# Swapping residues in an antibody Fv against Paenibacillus pullulanase

Target, pullulanase from Paenibacillus (possibly a single domain): MEFDYCELELHEPSGLLQISVGCRFVDEPNELYVIVLDAGEDGAVNRLQLMFNGMDCRYAFKAEESEAVLQYVRTSIAETEYASWFKNSLIYYDDNKK

Starting Fv, numbered sequentially along each chain: VH: DVQLQESGPGLVKPSQSLSLTCSVTGYSIARARFWNWIRQFPGNKLEWMGYIFNRRVLFYNPSLKNRVSITRDTSKNQFFLKLNSVTAEDTARYYCTRQYNGLDYWGQGTLVTVSA VL: DIVMTQSQKFMSTSVGDRVSITCKASQNVGNYLAWYQQKPGQSPKLLIYSATSRYTGVPDRFTGSGSGTDFTLTINNMKSEDLADYFCQQMRSTPLTFGAGTKLELK

Modelled complex:
Amino acid sequence: MEFDYCELELHEPSGLLQISVGCRFVDEPNELYVIVLDAGEDGAVNRLQLMFNGMDCRYAFKAEESEAVLQYVRTSIAETEYASWFKNSLIYYDDNKK
Amino acid sequence: DVQLQESGPGLVKPSQSLSLTCSVTGYSIARARFWNWIRQFPGNKLEWMGYIFNRRVLFYNPSLKNRVSITRDTSKNQFFLKLNSVTAEDTARYYCTRQYNGLDYWGQGTLVTVSA
Amino acid sequence: DIVMTQSQKFMSTSVGDRVSITCKASQNVGNYLAWYQQKPGQSPKLLIYSATSRYTGVPDRFTGSGSGTDFTLTINNMKSEDLADYFCQQMRSTPLTFGAGTKLELK
Repeated sequence: MEFDYCELELHEPSGLLQISVGCRFVDEPNELYVIVLDAGEDGAVNRLQLMFNGMDCRYAFKAEESEAVLQYVRTSIAETEYASWFKNSLIYYDDNKK
Repeated sequence: DVQLQESGPGLVKPSQSLSLTCSVTGYSIARARFWNWIRQFPGNKLEWMGYIFNRRVLFYNPSLKNRVSITRDTSKNQFFLKLNSVTAEDTARYYCTRQYNGLDYWGQGTLVTVSA
Repeated sequence: DIVMTQSQKFMSTSVGDRVSITCKASQNVGNYLAWYQQKPGQSPKLLIYSATSRYTGVPDRFTGSGSGTDFTLTINNMKSEDLADYFCQQMRSTPLTFGAGTKLELK
């Protein structure tokens, strides 16, 4: 899993930061995936979803994959106007691990 | 309720550019969905023209030979189609659509005729 | 480009019938297949996504089946409001190509 970009967009009605991470897999180098996250000002991540051509892949992220995505997002956010949004690290709660 | 509405000129002269606007209500186009243009020719053949997700993820049908561009304006909640150098073969009904696990919302479509 | 073939351009049917519409892909598309219904003067409507999943509000008499290259839309207990054109579309690879459509007509 290799990350190409991170795009951030504030959804003003909800106050959520919509985050899109371009993603490629080593065994599918020509296929462009998008990882979609929603994050609040408190750093809570409410969605972690893999998409391909507008399809929800229903992908089950491994713990190491989820953390890799979040670390890439943290690095990208730190260089934007949203650097001060997060008093804490971005945190994703995976319902499948509870 | 999500609604999409196409607008633009219904008549375009050959060699000119076709420009259409899709106005979206009930859903922000900045939220993680793919925004498509589809056209339907006389005889009912459907052709996918392209989609835009964000500034990094946009694709066009190669059959349009780089004549097409799709852009969006999130402040107006609109996305746009431009098709250059049109001919009579571009006469079709043009639809804007939202894509999430399929093309789940469609505009009513706008007929564009290319004629001298 | 992945070519989507709907070999039946027209199908004659009666109210109450079980109708099966086929769609064949020129390459393996997995389950990245959608079905649409279009009535005269209307926009297409999504029926089935991911080959077998019914879209919200679609009656359960509509069933999608198949994977890979061979796909079927089945209408059980055909109703008069089901007279329409039906299109398949693959989403495995851009361009996201459609079949040519199948028109259901009354006998």

All structures and outcomes here come from computer prediction, and none has been tested experimentally.

## Step 1: VH Y51A and VL M91D

Both swaps hit residues facing target N53. VH Y51, in CDR-H2, hydrogen-bonded to it and lay against it. VL M91, in CDR-L3, bonded to it through the backbone and rested on target M55.

The variant was predicted to bind far less tightly than the starting design, which remained the template. It could not be placed reliably on the target, so there were no new contacts to read. Losing the tyrosine or putting a charge beside M55 could each have hurt, and this step could not separate them.

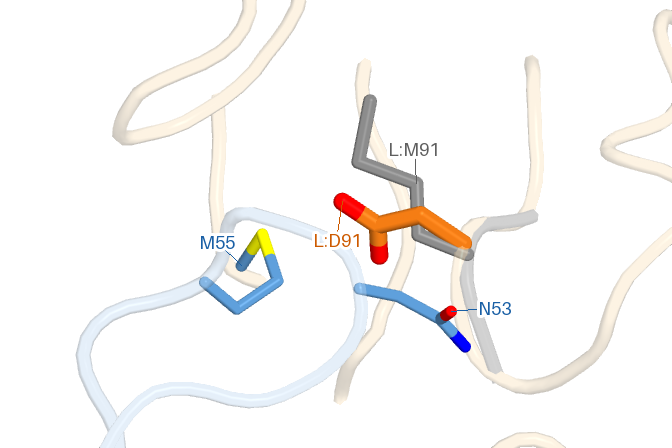
VL M91D near target N53 and M55, overlaid on the earlier pose, with the old side chain gray, the new one orange and target residues blue. Each close-up shows one of several predicted models, with close polar atoms joined by dashes; the text counts only contacts that most of the models share.

## Step 2: VH F34W

VH F34, in CDR-H1, sat against target M51, N53 and G54.

Relative to the template, tryptophan made the Fv a better predicted binder, and this variant became the template. W34 kept M51 and G54 and reached target V34, while its N53 contact and the one between VH V57 and target Y5 dropped away. The larger ring probably covered more of the greasy patch formed by V34 and M51.

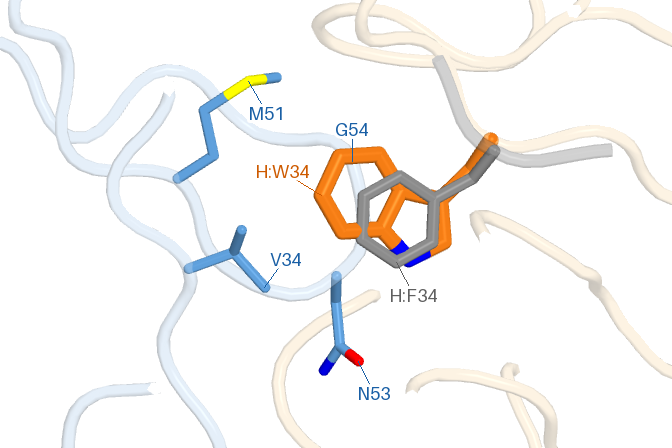
VH F34W with target V34, M51, N53 and G54.

## Step 3: VH F53L and VL Y32F

VH F53, in CDR-H2, leaned on target V34. VL Y32, in CDR-L1, lay against target F52 and M55.

The pair gave a predicted loss of affinity and was dropped. Both new residues kept those partners, although the backbone hydrogen bond from VH A30 to target Q18 disappeared. The contacts did not reveal which swap was responsible.

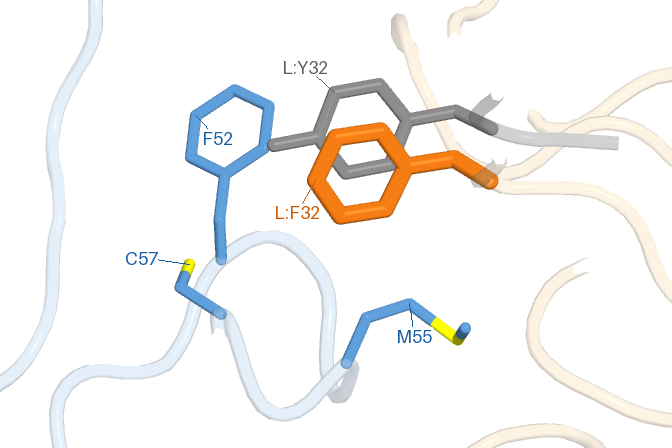
VL Y32F with target F52, M55 and C57.

## Step 4: VL S93N

VL S93, in CDR-L3, only grazed target N53.

The variant was expected to bind about as well as the template, which stayed unchanged. Asparagine made the same glancing contact, so its amide apparently found nothing useful to do.

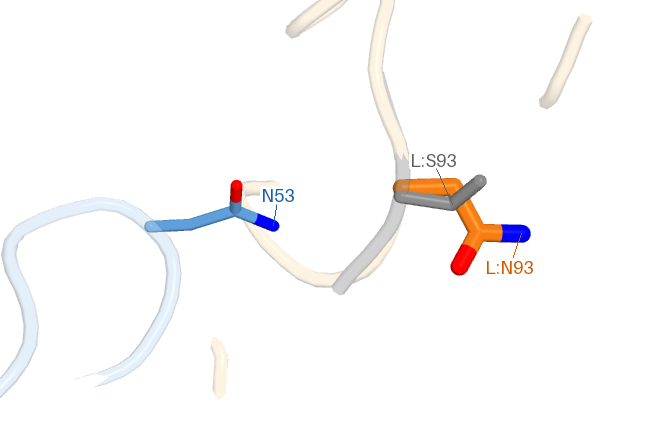
VL S93N beside target N53.

## Step 5: VL Y32H

Here the tyrosine lying against target F52 and M55 became histidine.

The modelled Fv was a roughly equivalent binder, and the swap was not kept. H32 touched both residues too, suggesting that a smaller, more polar ring could supply the flat face needed here.

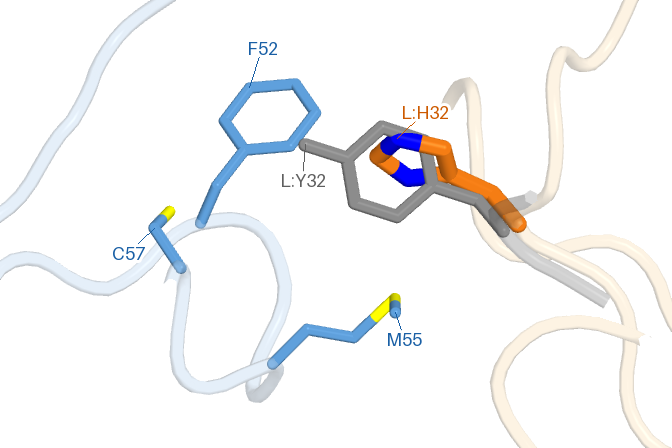
VL Y32H with target F52, M55 and C57.

## Step 6: VH Y51T

This swap changed only the tyrosine that hydrogen-bonded to and flanked target N53.

Predicted affinity fell sharply, so the template stood. T51 had no consistent contact with the target. VH A30 also lost its bond to target Q18, and VH R55 no longer lay along target E7. Threonine has a hydroxyl too, but presumably holds it too close to the backbone to reach N53.

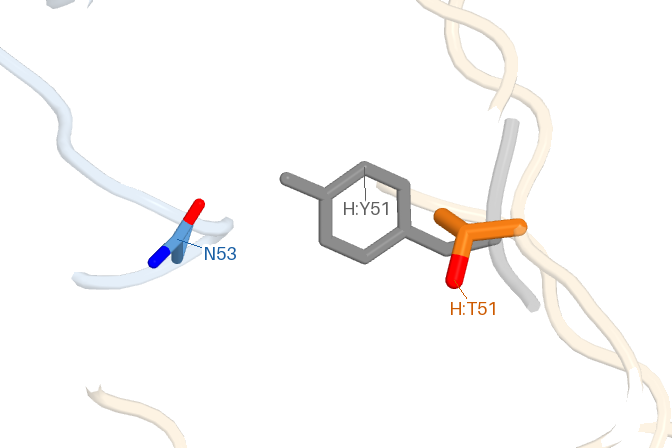
VH Y51T and target N53.

## Step 7: VH R56G

VH R56, in CDR-H2, stretched along target Y5 and E7 and formed a salt bridge with E7.

The variant was predicted to bind much more weakly and was discarded. Glycine made no lasting contact, and other salt bridges went too: framework VH R72 to target E9, and VL R92 to target E31. The VH A30 bond to target Q18 was also lost. New hydrogen bonds from VH N54 to target E7 and VH Y100 to target R47 did not compensate. Removing a long cationic side chain from this acidic strand, and perhaps loosening the loop, likely shifted the fit.

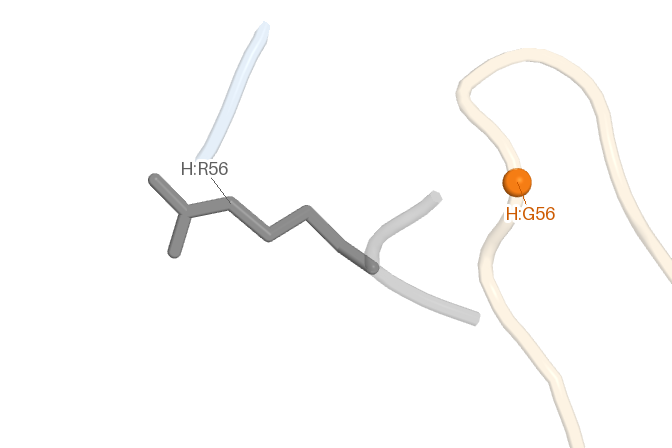
VH R56G with the earlier binder overlaid on the new pose, where no target residue is near enough to draw.

## Step 8: VH G102W and VL Y32M

VH G102, in CDR-H3, just brushed target M55, while VL Y32 covered target F52 and M55.

Together the swaps made the Fv a far poorer predicted binder, and neither was kept. W102 pressed against M55, and M32 held M55 but lost F52. VH V57 gained target V34, but VH Q99 came off target G54 and VL R92 lost its bridge to target E31. Crowding by the tryptophan and loss of the VL ring were both plausible causes.

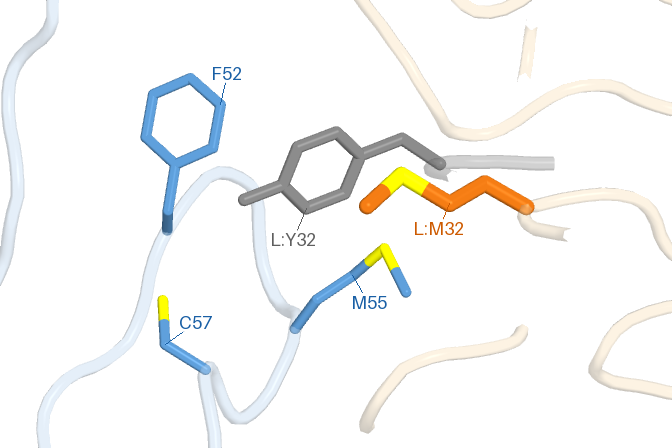
VL Y32M with target F52, M55 and C57.

## Step 9: VL Y32F

This time the tyrosine against target F52 and M55 lost its hydroxyl with no accompanying swap.

Predicted affinity was about level, and the template was retained. F32 kept both partners, while contacts around target Y5, E7, E9, H11 and Q18 reshuffled to no net effect. The hydroxyl therefore looked dispensable, which pointed to VH F53L, alone or in combination, as the likelier problem in step 3.

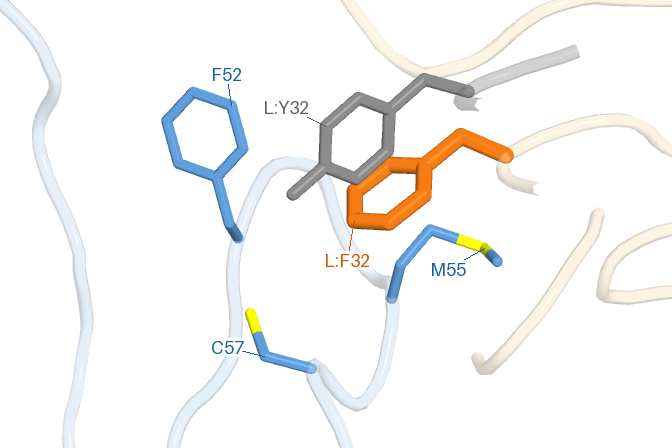
VL Y32F, as a lone swap, with target F52, M55 and C57.

## Step 10: VH Q99F

VH Q99, in CDR-H3, hydrogen-bonded to the backbone of target N53 and sat against target G54.

The variant was expected to bind far less tightly and was set aside. F99 touched target G54 and M55 but could not make the hydrogen bond, and VH W34 lost target V34. The ring may have left a backbone polar group without a partner while also nudging the tryptophan.

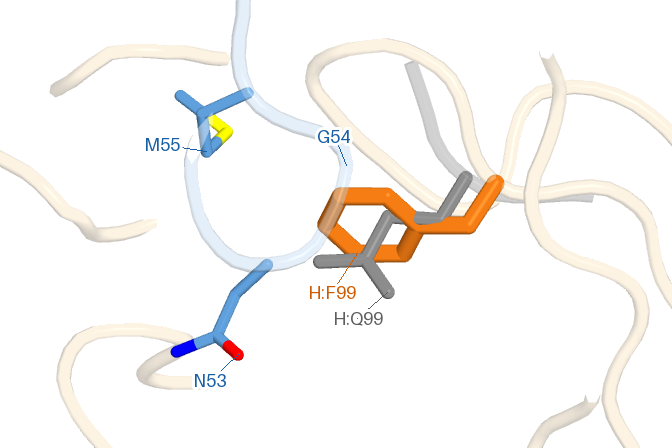
VH Q99F with target N53, G54 and M55.

## Step 11: VH F53W

The phenylalanine resting on target V34 was enlarged to tryptophan.

Compared with the template, this made a much poorer binder in the prediction, and it was not carried forward. W53 lay on target S20 and V36 instead of V34. VL L96 picked up target N53, but VH A30 and A32 both lost their backbone bonds to target Q18. The bulkier ring probably displaced CDR-H1. Taken with step 3, this suggested a site sized for phenylalanine.

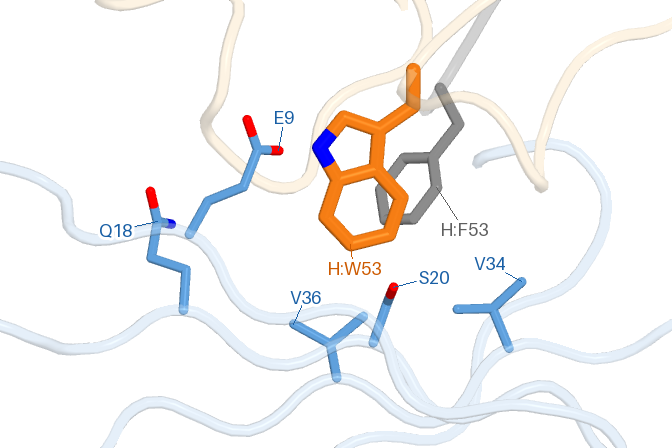
VH F53W among target E9, Q18, S20, V34 and V36.

## Step 12: VH R31E

VH R31, in CDR-H1, lay against target H11, with its positive charge close to target R47.

Reversing the charge left predicted affinity about the same, so arginine stayed. E31 hydrogen-bonded to H11, and the like-charge pairing was gone. Either that repulsion was mild, or the relief was offset by placing a carboxylate near a largely acidic target.

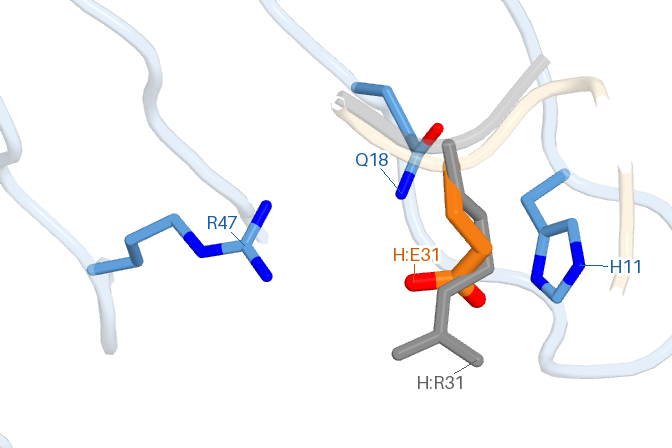
VH R31E with target H11, Q18 and R47.

## Step 13: VL S93A

The serine at the fringe of target N53 was trimmed to alanine.

The variant was predicted to bind about as tightly as the template and was not adopted. Alanine also only skimmed N53. With serine, asparagine and alanine all alike, this side chain seemed to contribute little.

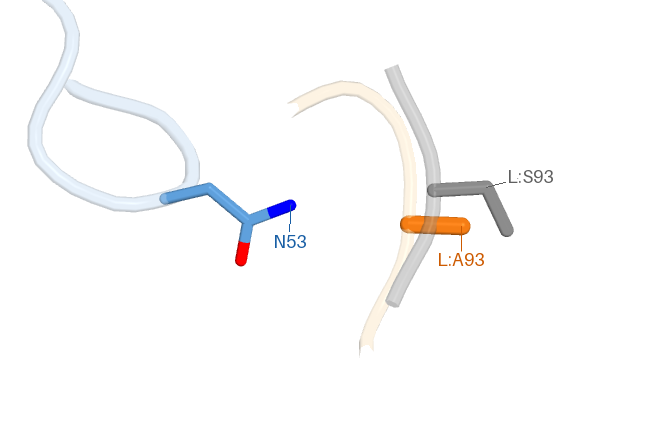
VL S93A beside target N53.

## Step 14: VH Y51Q

Glutamine replaced the tyrosine that bonded to and lay against target N53.

The result was a far poorer predicted binder, leaving the template in place. No trustworthy binding arrangement emerged. Since neither threonine nor glutamine could stand in, hydrogen-bonding ability alone seemed insufficient, and the reach and rigid ring of tyrosine probably mattered.

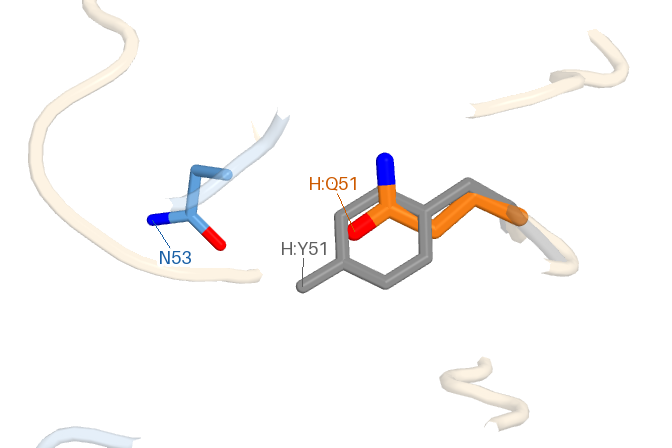
VH Y51Q near target N53, overlaid on the earlier pose.

## Step 15: VH A32R and VL M91L

VH A32, in CDR-H1, touched target V36 and made a backbone hydrogen bond to target Q18. VL M91 rested on target M55, with its backbone bonded to target N53.

The pair brought a predicted gain in affinity and became the template. L91 reproduced the methionine's contacts. R32 kept those of alanine and added a salt bridge to target D38, plus hydrogen bonds to target Q49 and the backbone of target R47. It also lay along R47 despite their shared charge, while VH R33 ceased to be near that charge. The new polar network was a plausible explanation, but neither swap was tried alone, so credit belonged to the pair.

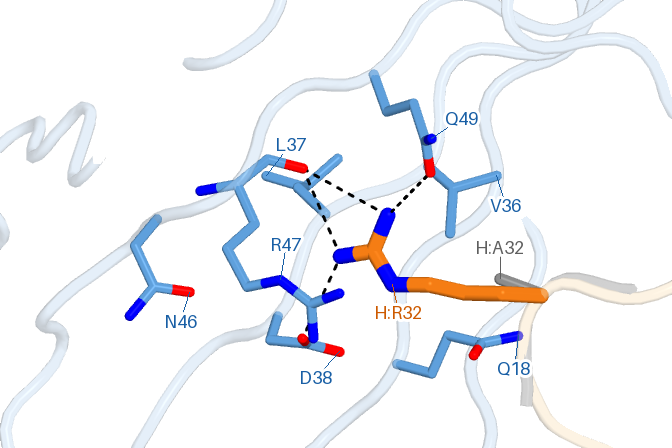
VH A32R with target Q18, V36, D38, R47 and Q49.

## Step 16: VH V57T

VH V57, in CDR-H2, made only marginal contact with target Y5 and V34.

The variant was expected to bind more tightly than the template and replaced it. T57 hydrogen-bonded to Y5 and settled against V34. Threonine is shaped like valine but has a hydroxyl, which likely suited this mixed polar and greasy spot. VH N54 also bonded to Y5, VH R31 met target Q18, and VL R92 formed a salt bridge with target E28. VH R56 lost its bridge to target E7 but still lay along Y5 and E7, hinting that its value went beyond charge.

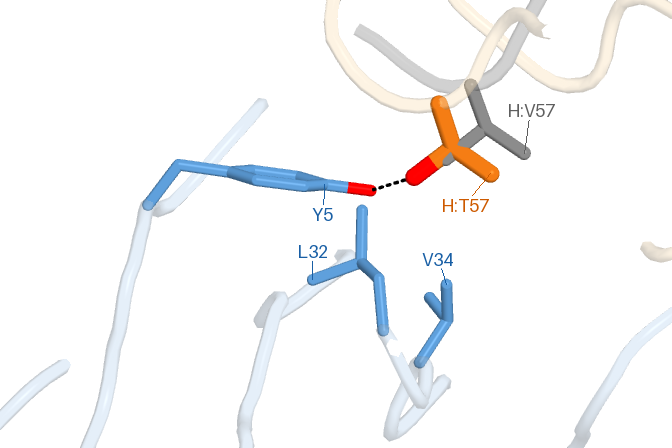
VH V57T with target Y5, L32 and V34.

## The resulting design

The best design carried VH A32R, F34W and V57T with VL M91L. It was predicted to bind far better than the starting Fv, with a confidently modelled interface.

Final sequence: VH: DVQLQESGPGLVKPSQSLSLTCSVTGYSIARRRWWNWIRQFPGNKLEWMGYIFNRRTLFYNPSLKNRVSITRDTSKNQFFLKLNSVTAEDTARYYCTRQYNGLDYWGQGTLVTVSA VL: DIVMTQSQKFMSTSVGDRVSITCKASQNVGNYLAWYQQKPGQSPKLLIYSATSRYTGVPDRFTGSGSGTDFTLTINNMKSEDLADYFCQQLRSTPLTFGAGTKLELK

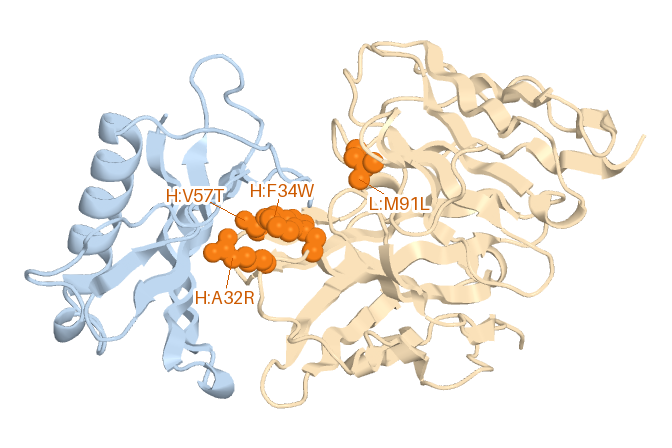
The final complex, with the target pale blue, the Fv pale orange and the side chains changed from the start as orange spheres.

## What the predictions favor against this target

Around the target loop from F52 to D56, the predictions favored well-placed hydrogen bonds: tyrosine at VH 51 for the N53 side, and glutamine at VH 99 for its backbone. Beside target F52 and M55, any of the rings tried at VL 32 served, and VL 91 worked as methionine or leucine.

On the target's strands, they favored tryptophan at VH 34 over V34 and M51, phenylalanine at VH 53, and threonine at VH 57 to bond with Y5. Arginines suited the acidic residues, with VH R55 and R56 near E7, VH R72 at E9, and VH R32, tested only alongside VL L91, reaching D38. VH 31 and VL 93 tolerated the swaps tried.

The predictions argued against replacing VH Y51, cutting VH R56 back to glycine, or forcing a bigger ring into VH 53 or any ring like phenylalanine into VH 99. VH F53L, VH G102W, VL Y32M and VL M91D also deserve caution, although each fared poorly only as part of a pair.